Biochemist: A valine on one strand of this target sits against a cluster of light-chain side chains from our antibody Fv. The target is a DUF4625 domain-containing protein from Flavobacteriaceae.

Its sequence is: MKFLKQISVFFLLATAFVSCNDEDPDTDGPTIEITNISDNQEFKFGEDLVMNFMFTDQTGVYEYAYEIYSKDNLPKEFKVNQKLFDLQGYFTEINQIQTVILPEKSTNETYAEGDYLIKVQASDINQIVSTYYKPIRIVYPETQE

The starting Fv is: VH: QVQLQESGPGLVKPSETLSLTCTVSGFSPTDYDIHWVRQAPGKGLEWLGVIVPEGVTLYNTPFTSRLTISVDTSKNQFSLKLSSVTAADTAVYYCARSNEHYFDHWGQGTLVTVSS VL: EIVLTQSPDFQSVTPKEKVTITCRASQSVYKNLHWYQQKPDQSPKLLIKHASTLQSGIPSRFSGSGSGTDFTLTINSLEAEDAATYYCQQDLYDPWTFGQGTKLEIK

What surrounds that valine?

Structural biologist: Numbering sequentially along each chain, it is target V129, and light-chain Y30, N32 and L92 lie against it. Light-chain D94 forms a salt bridge with target K119 and a hydrogen bond with target Y133, whose ring also meets heavy-chain V56 and L58. Structures and outcomes alike are computed here, with no assay behind them.

Biochemist: How does light-chain H50A alter the way the binder recognises the target?

Structural biologist: Predicted recognition worsens sharply. In CDR-L2, H50 rests against target D28 and I128. Alanine probably cannot fill the space the ring leaves, although the mutant has no reliable pose to inspect. The starting design remains the incumbent.

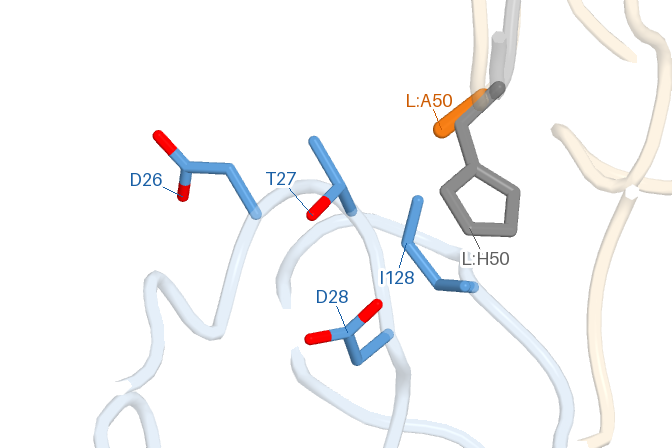
Light-chain H50A, with the old side chain gray, the new one orange, and target D26, T27, D28 and I128 blue. Only one of the repeated predictions is pictured each time, with dashes for its possible hydrogen bonds; the text follows the consensus of the predictions, so the two can differ.

Biochemist: Is the light-chain N32I mutant predicted to be the better binder?

Structural biologist: No, predicted far worse. N32, in CDR-L1, both touches target V129 and hydrogen-bonds to its backbone. An isoleucine side chain cannot make that bond, which may be why the mutant finds no convincing placement.

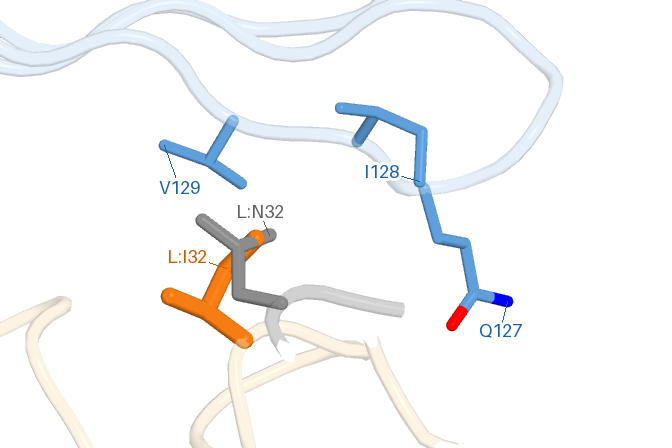
Light-chain N32I beside target Q127, I128 and V129.

Biochemist: Will light-chain N32G let the binder engage the target more strongly?

Structural biologist: No, much less strongly in the prediction, and again the binding mode is uncertain. Glycine removes the amide and the packing together. Since it adds no bulk, I infer that crowding alone cannot explain this position's sensitivity, and that the polar contact matters.

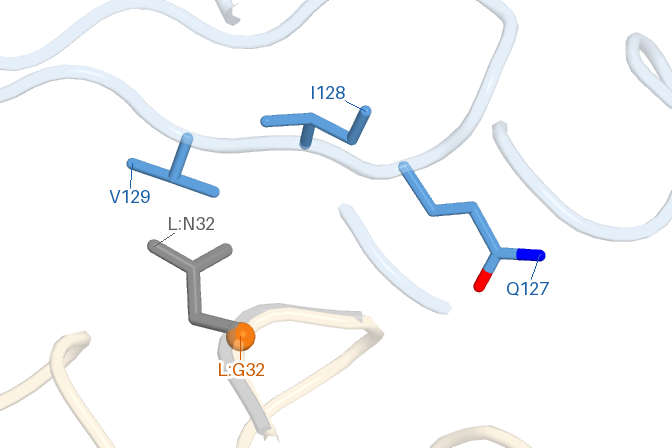
Light-chain N32G laid onto the earlier design's pose, with target Q127, I128 and V129.

Biochemist: So if I introduce light-chain Y30R, does binding go down?

Structural biologist: No, predicted binding holds about steady. Like tyrosine, arginine at this CDR-L1 position lies against target Q127 and V129, and it adds a salt bridge to target E63. The cost of desolvating the charges, or losing the ring, may offset that gain. The incumbent keeps tyrosine.

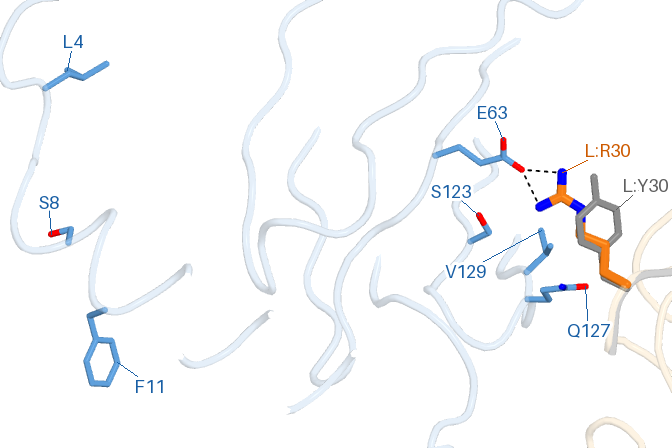
Light-chain Y30R among target residues including E63, Q127 and V129.

Biochemist: Predict the direction in which light-chain L92V shifts affinity.

Structural biologist: Upward; affinity is expected to rise. Valine preserves leucine's contact from CDR-L3 to target V129, and its backbone now hydrogen-bonds to target Q121. The shorter side chain may let the loop settle closer. This mutant becomes the incumbent.

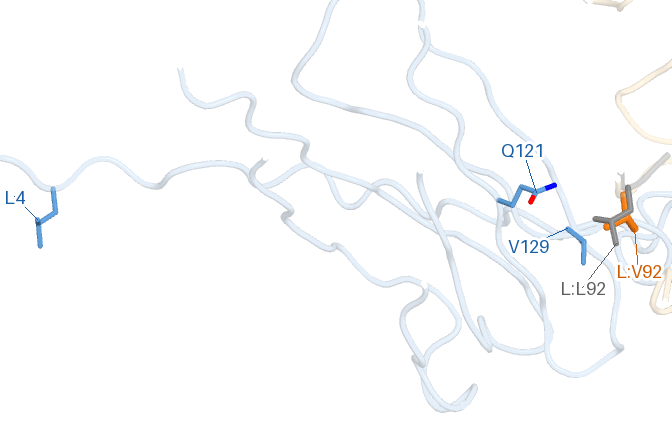
Light-chain L92V with target L4, Q121 and V129.

Biochemist: What does light-chain K31Y do to recognition?

Structural biologist: Modelled recognition becomes far worse. K31, in CDR-L1, leans on target Q127, and their backbones share a hydrogen bond. Tyrosine could in principle keep that bond, so its bulk or the missing charge may be responsible, but no dependable pose emerges to tell us. Lysine stays.

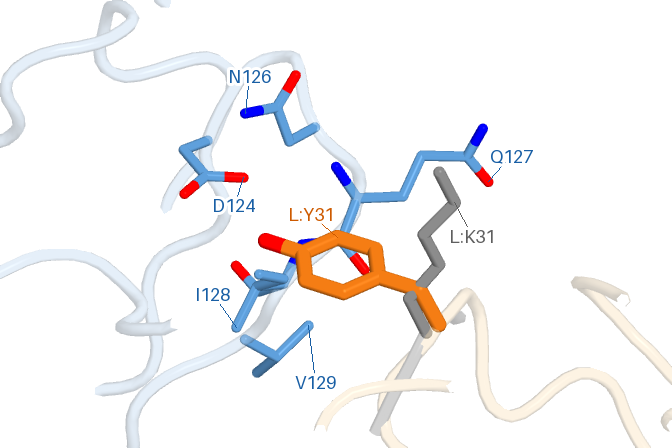
Light-chain K31Y laid onto the earlier design's pose, near target D124, N126, Q127, I128 and V129.

Biochemist: Is heavy-chain Y102F predicted to make a better binder?

Structural biologist: No, predicted comparable. Y102, in CDR-H3, only grazes target D28, and phenylalanine makes no persistent contact. The hydroxyl appears to contribute little, and the incumbent stands.

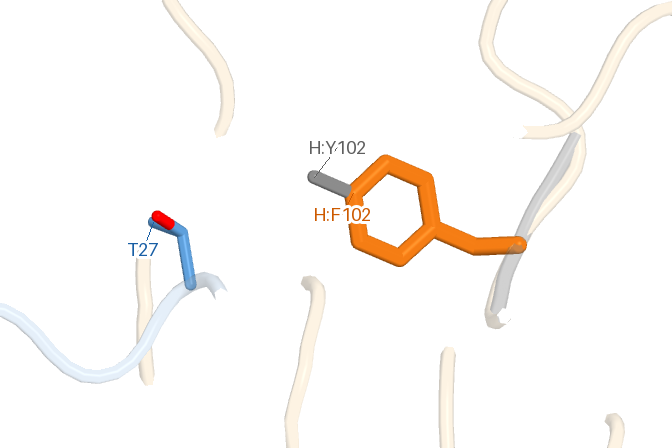
Heavy-chain Y102F near target T27, with the old binder laid onto the new pose.

Biochemist: Will light-chain V92T make the binder engage more strongly?

Structural biologist: No, about as strongly, by prediction. Threonine keeps the backbone hydrogen bond to target Q121 and the contact with target V129. It has nearly valine's shape, with a hydroxyl replacing a methyl, which suggests that shape matters more here than being wholly nonpolar. Valine is retained.

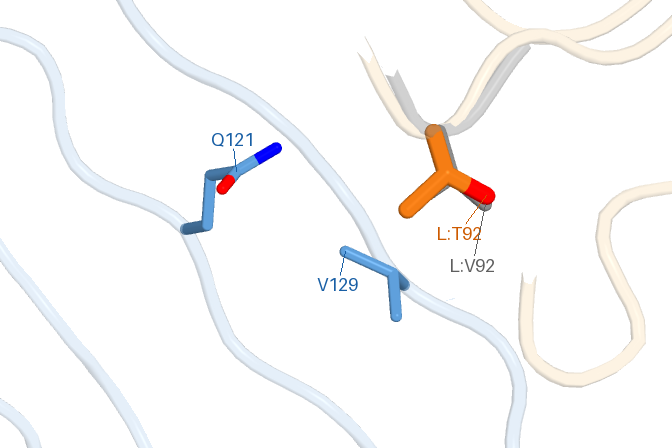
Light-chain V92T with target Q121 and V129.

Biochemist: If I introduce heavy-chain V52L, does binding drop?

Structural biologist: No, computed binding goes up. V52, in CDR-H2, has no lasting contact with the target, whereas leucine reaches target Y133. The extra carbon plausibly extends the nonpolar packing around that ring. Heavy-chain H101 loses its contact with target S130, yet the mutant still becomes the incumbent.

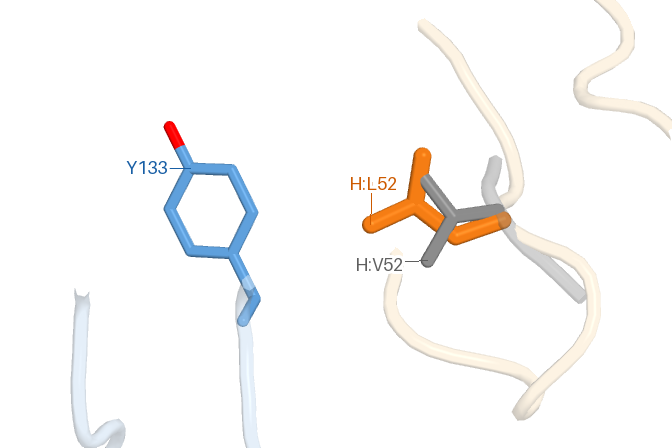
Heavy-chain V52L beside target Y133.

Biochemist: Which way does heavy-chain E100Q shift affinity?

Structural biologist: Upward; predicted affinity rises. E100, in CDR-H3, hydrogen-bonds to the backbone of target G29 but presses against target D28, putting negative charges together. Neutral glutamine gives up those contacts and merely brushes target S130 and T131.

Meanwhile, heavy-chain H101 settles against target D28 and gains hydrogen bonds to its backbone and to target S130. I infer that relieving the repulsion lets the loop seat this histidine better. The change joins the incumbent.

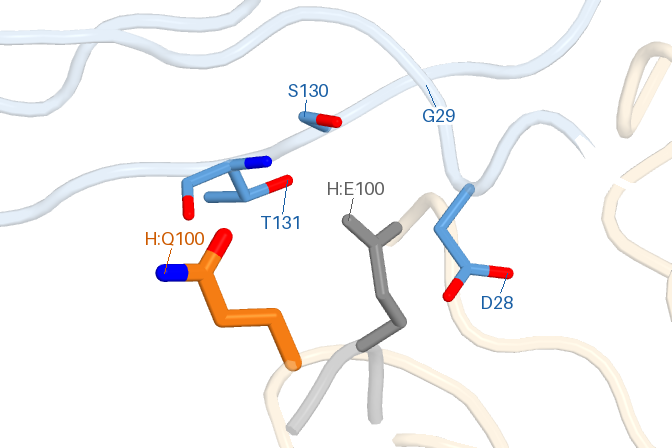
Heavy-chain E100Q with target D28, G29, S130 and T131.

Biochemist: How does heavy-chain D31S alter recognition?

Structural biologist: Predicted recognition is essentially unchanged. Neither aspartate nor serine at this CDR-H1 position keeps contact with the target, so removing a negative charge seems to help only in the appropriate place. The change is not carried forward.

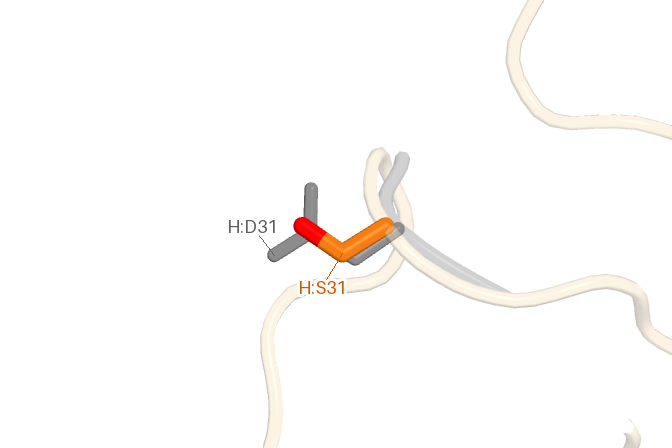
Heavy-chain D31S, with no target residue close enough to be drawn.

Biochemist: Is the light-chain V92Q mutant predicted to bind better?

Structural biologist: No, predicted far worse. Glutamine still meets target V129 and keeps the backbone bond to target Q121, but heavy-chain H101 loses its hydrogen bond to the backbone of target D28. That hardly explains so large a fall. Taken with leucine and threonine, it suggests a preference for short, beta-branched side chains. Valine stays.

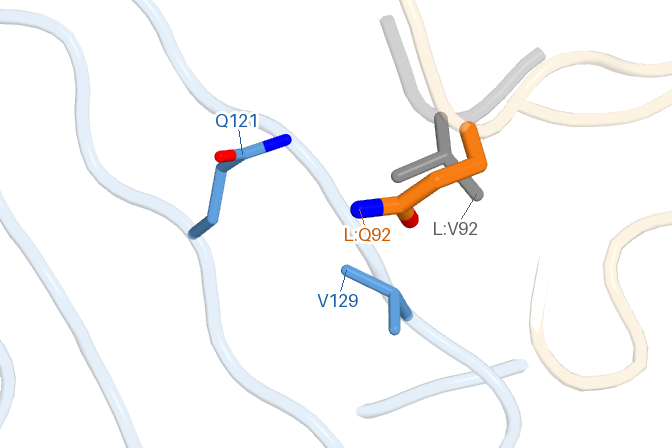
Light-chain V92Q with target Q121 and V129.

Biochemist: On the present incumbent, will light-chain K31Y give stronger engagement?

Structural biologist: No, the predicted engagement is again much weaker. This time there is a pose, in which tyrosine retains lysine's packing and backbone hydrogen bond with target Q127. The contacts therefore leave the penalty unexplained, but it appears in both backgrounds, and lysine is kept.

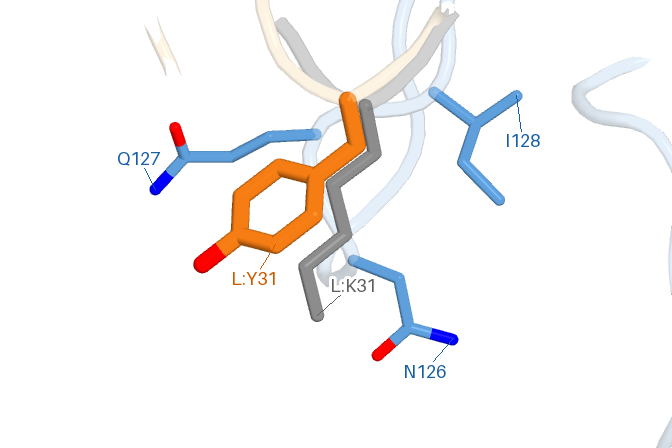
Light-chain K31Y beside target N126, Q127 and I128.

Biochemist: So if I introduce light-chain N32D, does binding go down?

Structural biologist: Yes, predicted binding drops. Aspartate still hydrogen-bonds to the backbone of target V129, but its packing shifts to target I128. Heavy-chain H101 loses its hold on target D28 and its bond to target S130, instead touching target I128 and bonding to the V129 backbone. Heavy-chain Q100 gains a bond to the backbone of target T131.

The added charge may drive this rearrangement. Keeping a polar contact could explain why the loss is milder than with isoleucine or glycine, though those changes are on an earlier background. Asparagine remains.

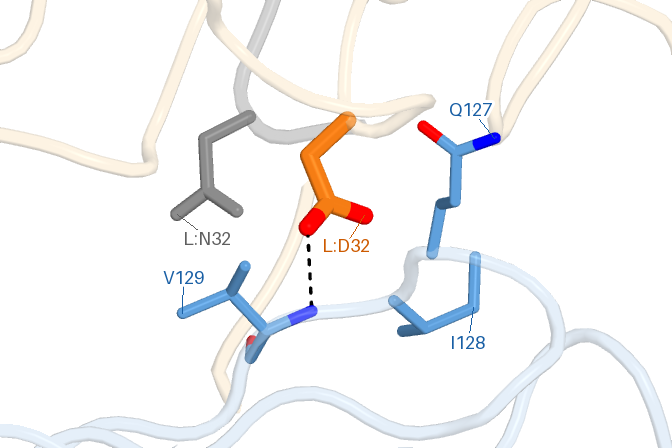
Light-chain N32D with target Q127, I128 and V129.

Biochemist: Which design comes out best overall?

Structural biologist: The one carrying light-chain L92V and heavy-chain V52L/E100Q. It is predicted to bind far better than the start, with a confidently modelled interface.

Its sequence is: VH: QVQLQESGPGLVKPSETLSLTCTVSGFSPTDYDIHWVRQAPGKGLEWLGVILPEGVTLYNTPFTSRLTISVDTSKNQFSLKLSSVTAADTAVYYCARSNQHYFDHWGQGTLVTVSS VL: EIVLTQSPDFQSVTPKEKVTITCRASQSVYKNLHWYQQKPDQSPKLLIKHASTLQSGIPSRFSGSGSGTDFTLTINSLEAEDAATYYCQQDVYDPWTFGQGTKLEIK

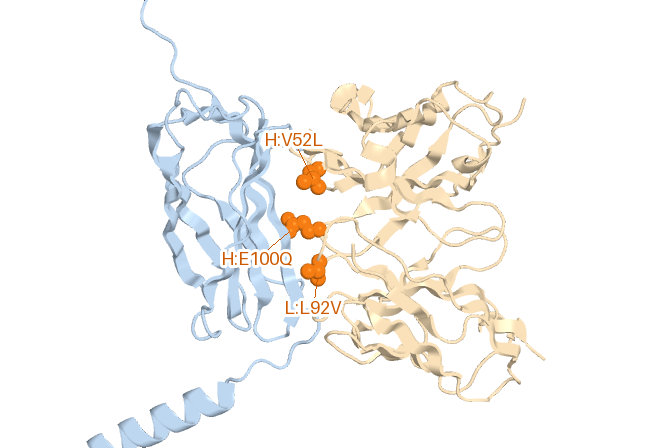
The whole final complex, with the target pale blue, the binder pale orange, and the side chains that differ from the start as orange spheres.

Biochemist: What does this target want from a binder?

Structural biologist: Along target Q127 to V129, the predictions favor a neutral amide at light-chain 32 to bond with the backbone, histidine over alanine at light-chain 50, and lysine over tyrosine at light-chain 31. Light-chain 92 does best with compact valine or threonine, while light-chain 30 accepts tyrosine or arginine.

Around target Y133, they favor a nonpolar side chain long enough to reach the ring, as heavy-chain L52 does. Heavy-chain V56 and L58 and light-chain D94 also contact this patch, though no mutant tests them. Near target D28, they favor neutral glutamine at heavy-chain 100, with heavy-chain H101 supplying the hydrogen bonds.

They argue against acidic residues at heavy-chain 100 or light-chain 32, against stripping the polar group from light-chain 32, and against longer side chains at light-chain 92.